Q: The target is the SUEL-type lectin domain of Arabidopsis thaliana beta-galactosidase 13.

Its sequence: DDVHLTANLKCSGTKKISAVEFASFGNPNGTCGNFTLGSCNAPVSKKVVEKYCLGKAECVIPVNKSTFEQDKKDSCPKVEKKLAVQVKCG

The starting 76-residue minibinder: GLSLAEMLDLLLQFDGVVMAMVELSDGTIRVKAPSSEKKKKKKKIKAAGSEGLQKLLDEIKRENPNVRKITIRFKN

Predicted complex (target, then binder):
Amino acid sequence: DDVHLTANLKCSGTKKISAVEFASFGNPNGTCGNFTLGSCNAPVSKKVVEKYCLGKAECVIPVNKSTFEQDKKDSCPKVEKKLAVQVKCG
Amino acid sequence: GLSLAEMLDLLLQFDGVVMAMVELSDGTIRVKAPSSEKKKKKKKIKAAGSEGLQKLLDEIKRENPNVRKITIRFKN
């Protein structure tokens, strides 16, 4: 594809990302006002997002399998994947 | 009504949208973005136009007074 999709996060003002409260690469759901895990979730999702973002004012996370499924085991290969992230700026 | 998370999903259904993000007044940021998985058949293209997008943005702000900022990124 001619586009490299990313999730671009930036805290307002002088704040930095102080916590990653939720992260899921797979089919996360969004009910009851918060993100929830779906049937498909890359288990390293939160650690990956923390690596890119924690302590930073802004971060750019590549949203692809190579970033989130590093061991090439894709337990849900037919699932359309997306990334959902919740962070706290502080 | 729809939850804020469901509203982010709706924003992503608009043609060309590649990231939807909200910043809340308490400093929380929620973002959703599609995968770079290429070349599959398009799931669905909602041809709602700019009026539909603006209506959804207005509804999000009206229904969620704690939303400070909504950021949408479009495919170039």

Where is the site?

A: Along a target strand that pairs with the binder's second strand, and on neighboring loops. All structures and effects on binding here are computed, not measured.

Q: Edited residues are the binder's, and the partners they touch are the target's. Each variant builds on the incumbent, the best design so far, and is compared with it. What do K32M, S36E and K40R do?

A: Lys32 touches Phe35 and Ala84 near Lys82, Ser36 hydrogen-bonds to Leu5 and Val63, and Lys40 has no steady partner. The variant ranks better and becomes the incumbent. Met32 lies against Phe35 and Lys82, while Glu36 adds a hydrogen bond to Asn64. That bond and relief of charge repulsion may both help.

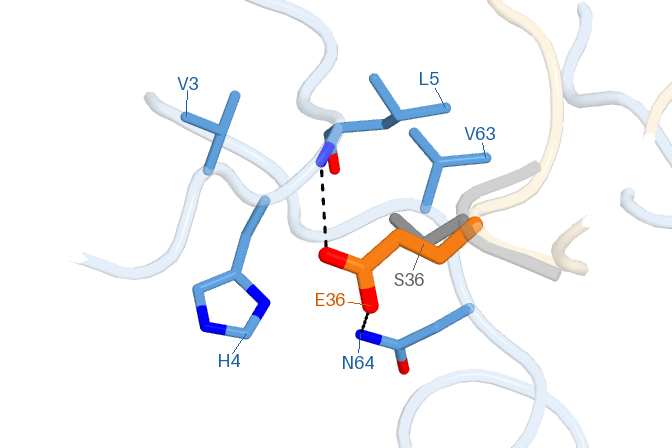
S36E by target Leu5, Val63 and Asn64, with the old side chain gray, the new orange and the target blue. Only one of the repeated predictions is pictured each time, with dashes for its possible hydrogen bonds; the text goes by what most predictions agree on, which may be fewer bonds.

Q: What about V31I, E37D and R73T?

A: Val31 touches Leu9 and Val85, Glu37 grazes Lys65, and Arg73 hydrogen-bonds to Thr6 and Asn8. The prediction hardly moves, so the incumbent stays. Ile31 reaches Ala7 and Asp37 engages Asn64 and Lys65, perhaps offsetting the lost arginine bonds.

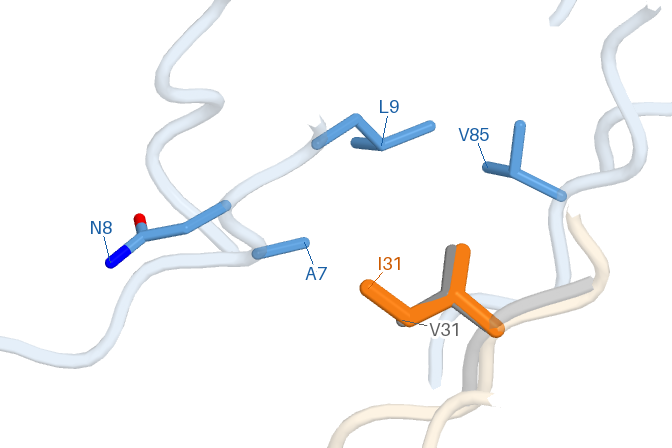
V31I beside target Ala7, Leu9 and Val85.

Q: And D9E, M19N and T28D?

A: Asp9 forms a salt bridge with Lys82, Met19 covers Ala7 and Asn8, and Thr28 meets Gln86. The calculation disfavors this set. Glu9 keeps the bridge, Asn19 bonds to Asn8, and Asp28 pairs with Lys88. Repulsion from target Glu21 and a lost backbone bond to Cys89 may outweigh those gains.

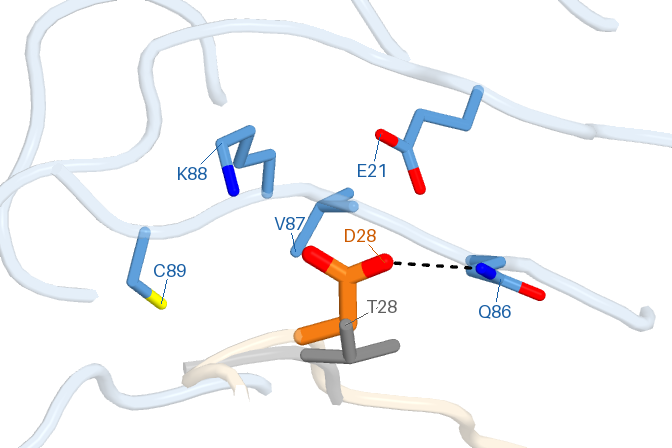
T28D near target Glu21, Gln86 and Lys88.

Q: R30M alone?

A: Arg30, on the pairing strand, hydrogen-bonds to Gly33, Asn34 and Gln86 and rests on Phe35. The variant is more likely to bind, by the model, and is kept. Met30 gives up those bonds but still touches Phe35 and Gln86, suggesting that this aromatic patch prefers nonpolar cover to a bulky charged tip.

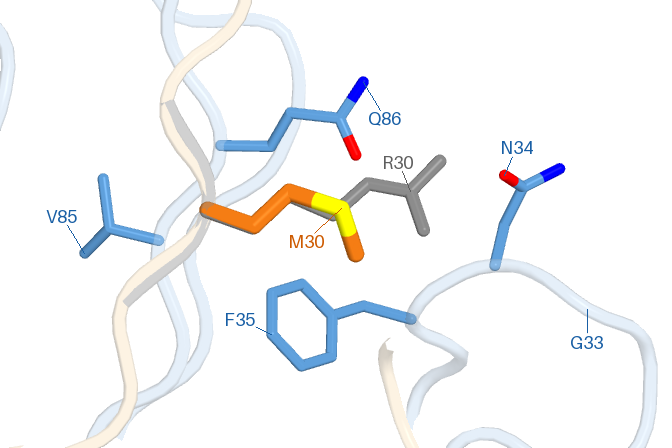
R30M beside target Phe35 and Gln86.

Q: How do M19F, A33S, K39A and G52E fare?

A: Met19 touches Ala7 and Asn8, Ala33 pairs with Leu83's backbone, Lys39 brushes Glu80, and Gly52 lacks a partner. They come out ahead in the prediction, and all carry forward. Phe19 and Ser33 keep those contacts, Ala39 grazes Val3 and Leu5, and Glu52 stays free. The ring may cover the target strand better, but no edit is isolated.

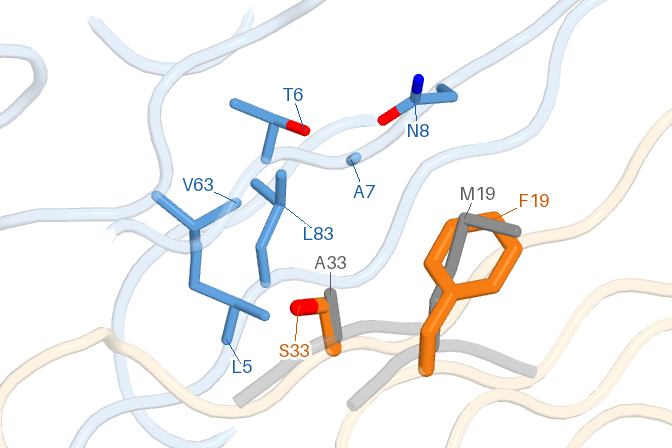
A33S and M19F by target Ala7, Asn8 and Leu83.

Q: A5P, V31A and K61F?

A: Ala5, in the first helix, touches Gly30, Asn34 and Phe35; Val31 meets Leu9; Lys61 has no partner. The ranking is about level, leaving the incumbent in place. Pro5 adds Gly33. Ala31 loses Leu9, but binder Met21 reaches it, possibly compensating.

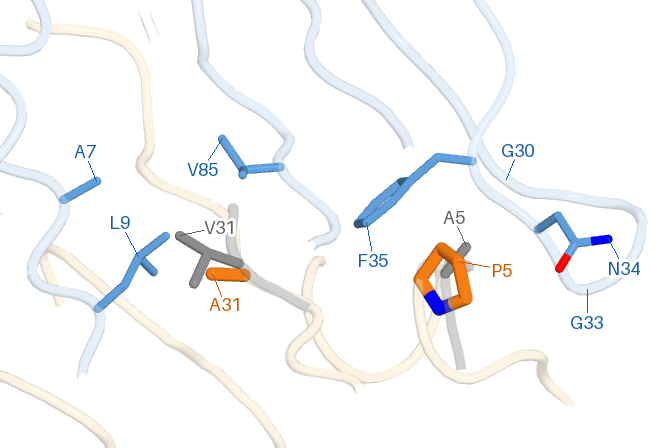
A5P and V31A near target Leu9, Gly30 and Phe35.

Q: What does D9L do?

A: Asp9 pairs its charge with Lys82. The variant ranks worse and is dropped. Leu9 touches Asn29 and Lys82 but cannot form the salt bridge, the likely cost.

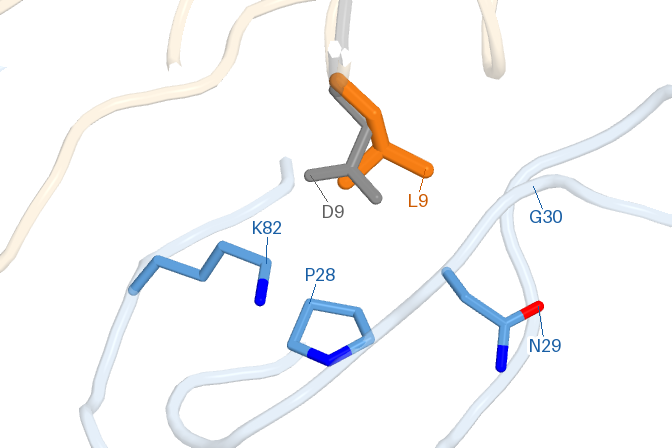
D9L beside target Asn29 and Lys82.

Q: A5P and V31A with M30K and K42R?

A: Ala5 and Met30 share Phe35, Val31 touches Leu9, and Lys42 has no steady contact. The calculation finds little difference, and nothing is kept. Pro5 gains Gly33, Ala31 loses Leu9, and Lys30 bonds to Gln86. Its slender carbon chain may stand in for methionine over Phe35.

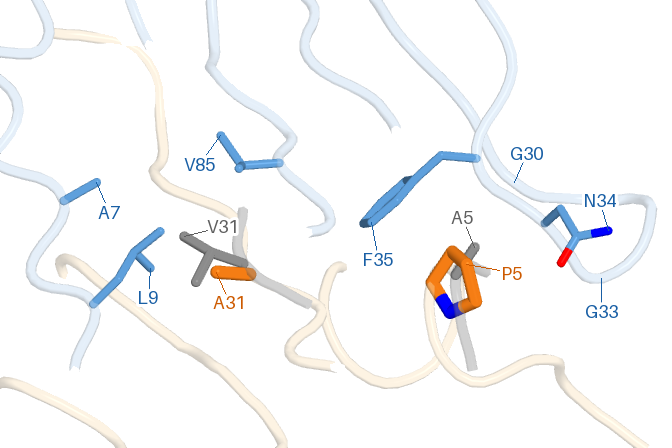
A5P and V31A by target Leu9, Gly33 and Phe35.

Q: And K38L?

A: Lys38, in the second helix, leans on Glu80. The variant ranks alongside the incumbent, which stays. Leu38 also reaches Lys81 and Lys82, but contacts lost elsewhere may cancel that gain.

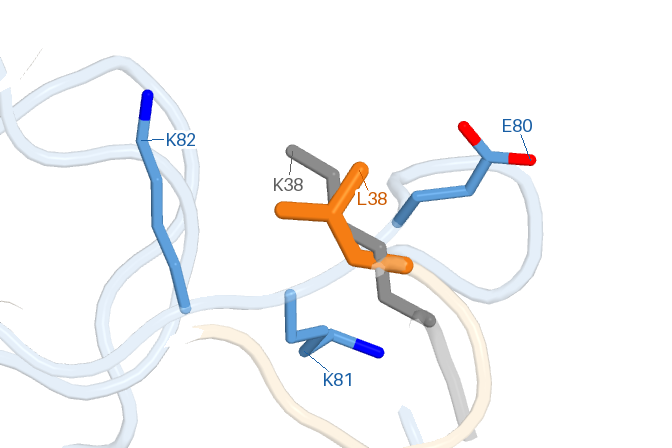
K38L beside target Glu80, Lys81 and Lys82.

Q: What about A5V, L8W and M30S?

A: Ala5, Leu8 and Met30 all touch Phe35. This variant is far less likely to bind, by the model. Val5 retains only Gly30, Trp8 meets Lys82 instead, and little Ser30 stays by Phe35, bonding to Gly33 and Gln86. Dismantling the nonpolar cluster probably hurts.

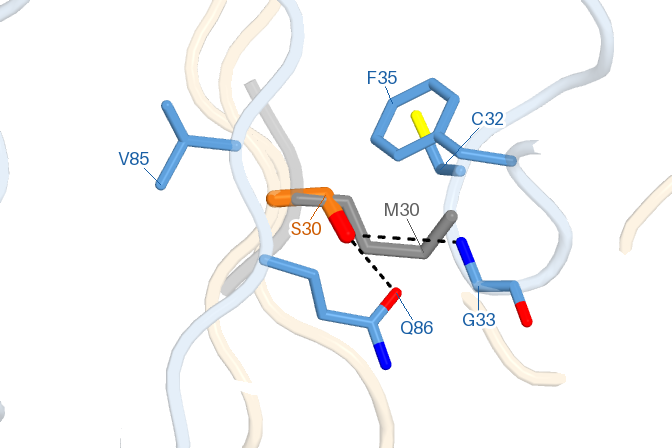
M30S near target Gly33, Phe35 and Gln86.

Q: M30I, M32L, S33T and E37S?

A: Met30 and Met32 flank Phe35, Ser33 pairs with Leu83, and Glu37 touches Lys65. The set falls far behind in the prediction. The new strand residues keep their partners and Ser37 bonds to Glu80, but binder Ser3 and Ala5 shift from Gly30 to Thr31. Branched side chains may disturb the fit, though no single edit can be blamed.

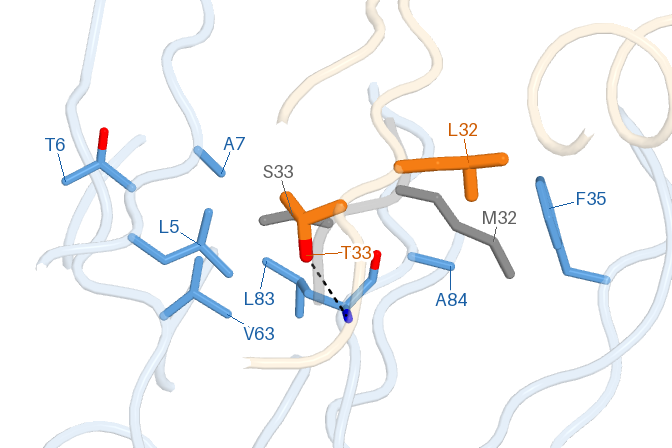
S33T and M32L by target Phe35, Leu83 and Ala84.

Q: How about A5F, P34W, E36K and E37D?

A: Ala5 touches the Gly30 loop, Pro34 meets Leu5, Glu36 bonds to Leu5, Val63 and Asn64, and Glu37 meets Lys65. The calculation disfavors them. Phe5 adds Asn29, while Trp34 moves to Glu80 and Lys82, Lys36 to Asp2, and Asp37 to Val3 and Leu5. The second helix seems to lose its anchoring bonds.

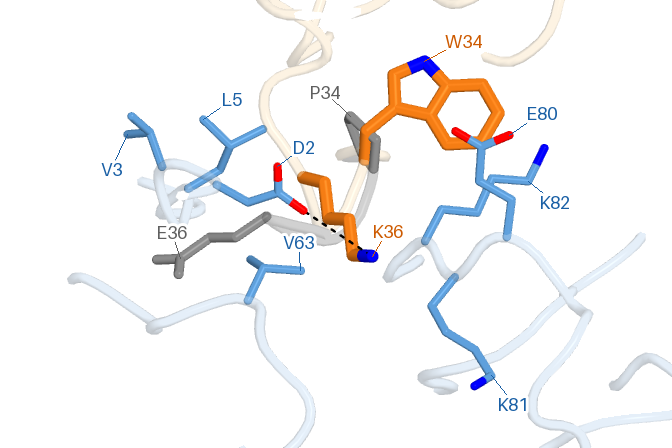
E36K and P34W near target Asp2, Leu5 and Glu80.

Q: E6L, F19Q, V31L and R40I?

A: Glu6 touches Gly30 and Thr31, Phe19 covers Ala7 and Asn8, Val31 meets Leu9, and Arg40 now reaches Val3. The variant ranks worse. Gln19 bonds to Asn8 and Leu31 adds Ala7, but Leu6 loses Thr31 and Ile40 loses Val3. Those losses, or the missing ring, could be responsible.

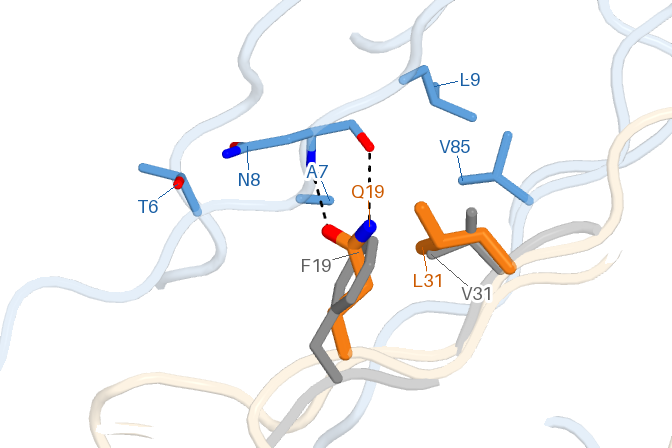
V31L and F19Q beside target Ala7, Asn8 and Leu9.

Q: And S3H, A5W, V31A and K41Y?

A: Ser3 bonds to Gly30's backbone, Ala5 touches the same loop, Val31 meets Leu9, and Lys41 bridges to Glu80. Binding is less likely, by the model. Trp5 spreads over the loop, but His3 only grazes Gly33, Ala31 loses Leu9 and Tyr41 has no partner. The lost polar links plausibly matter.

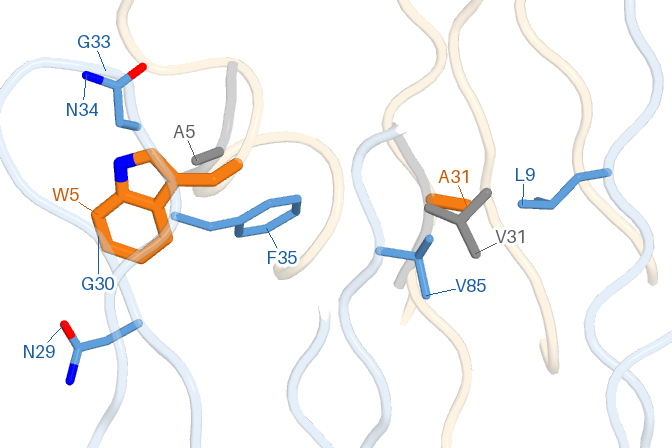
A5W and V31A near target Leu9, Asn29 and Phe35.

Q: What does S33W do?

A: Ser33 pairs with Leu83 through its backbone. The edit comes out behind in the prediction. Trp33 keeps that bond and touches Ala7, Val63 and Val85, yet binder Phe19 and Ile29 lose contacts, suggesting that its bulk unsettles the interface.

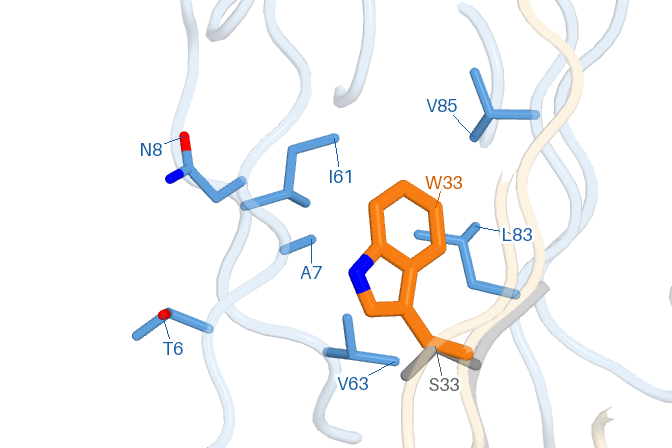
S33W among target Ala7, Val63, Leu83 and Val85.

Q: A5P, D9E, M30L and L57V?

A: Ala5 and Met30 touch Phe35, Asp9 bridges to Lys82, and Leu57 lacks a partner. The prediction is essentially unchanged, as is the incumbent. The replacements keep the same partners, probably because charge and nonpolar character are preserved.

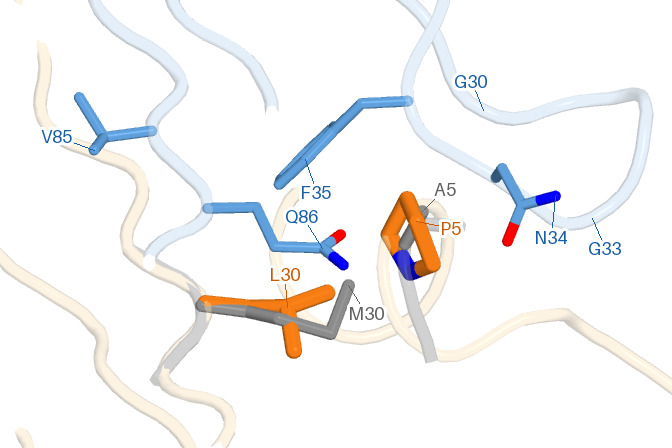
A5P and M30L by target Gly30, Phe35 and Gln86.

Q: M30S by itself?

A: Met30 lies against Phe35 and Gln86. The calculation disfavors the edit. Ser30 still touches Phe35 and bonds to Gln86, but is presumably too short to cover the ring well.

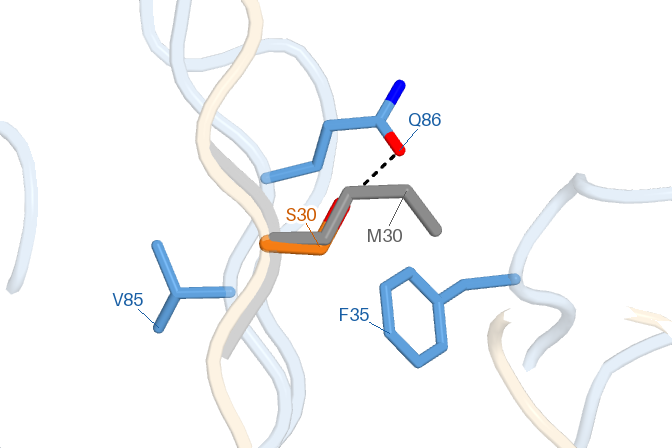
M30S beside target Phe35 and Gln86.

Q: And I29Y?

A: Ile29 touches Leu9, Val87 and Cys89. The variant ranks about the same and is not adopted. Tyr29 adds Cys11 and bonds to Ser12, while binder Glu23 loses its own bond to Ser12, perhaps an even trade.

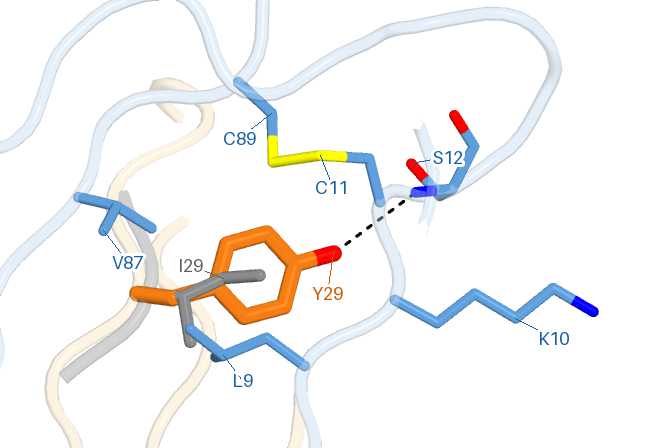
I29Y near target Cys11, Ser12 and Val87.

Q: Which design is best overall?

A: The one carrying M19F, R30M, K32M, A33S, S36E, K39A, K40R and G52E. It ranks far better than the start, with a confidently predicted interface.

Its sequence: GLSLAEMLDLLLQFDGVVFAMVELSDGTIMVMSPSEEKARKKKKIKAAGSEELQKLLDEIKRENPNVRKITIRFKN

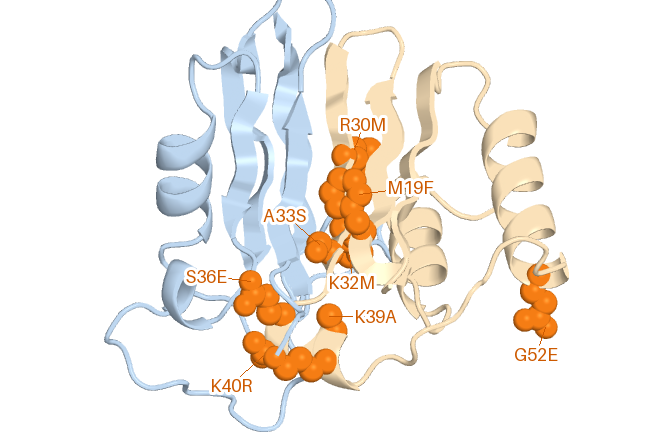
The final complex, target pale blue and binder pale orange, with changed side chains as orange spheres.

Q: What does this target want from a binder?

A: The predictions favor a strand, binder positions 27 to 33, paired with the target's backbone from Cys89 to Leu83. They also favor nonpolar cover for target Phe35 from binder positions 5, 8, 30 and 32. Single edits support methionine at 30 and an acid at 9, facing target Lys82. Evidence from combined edits points to binder Phe19, Met32 and the hydrogen bonds of Ser3 and Glu36.

Binder positions 29, 31 and 38 tolerate some change. The calculation disfavors serine or arginine at 30, leucine at 9 and tryptophan at 33, even where they add contacts.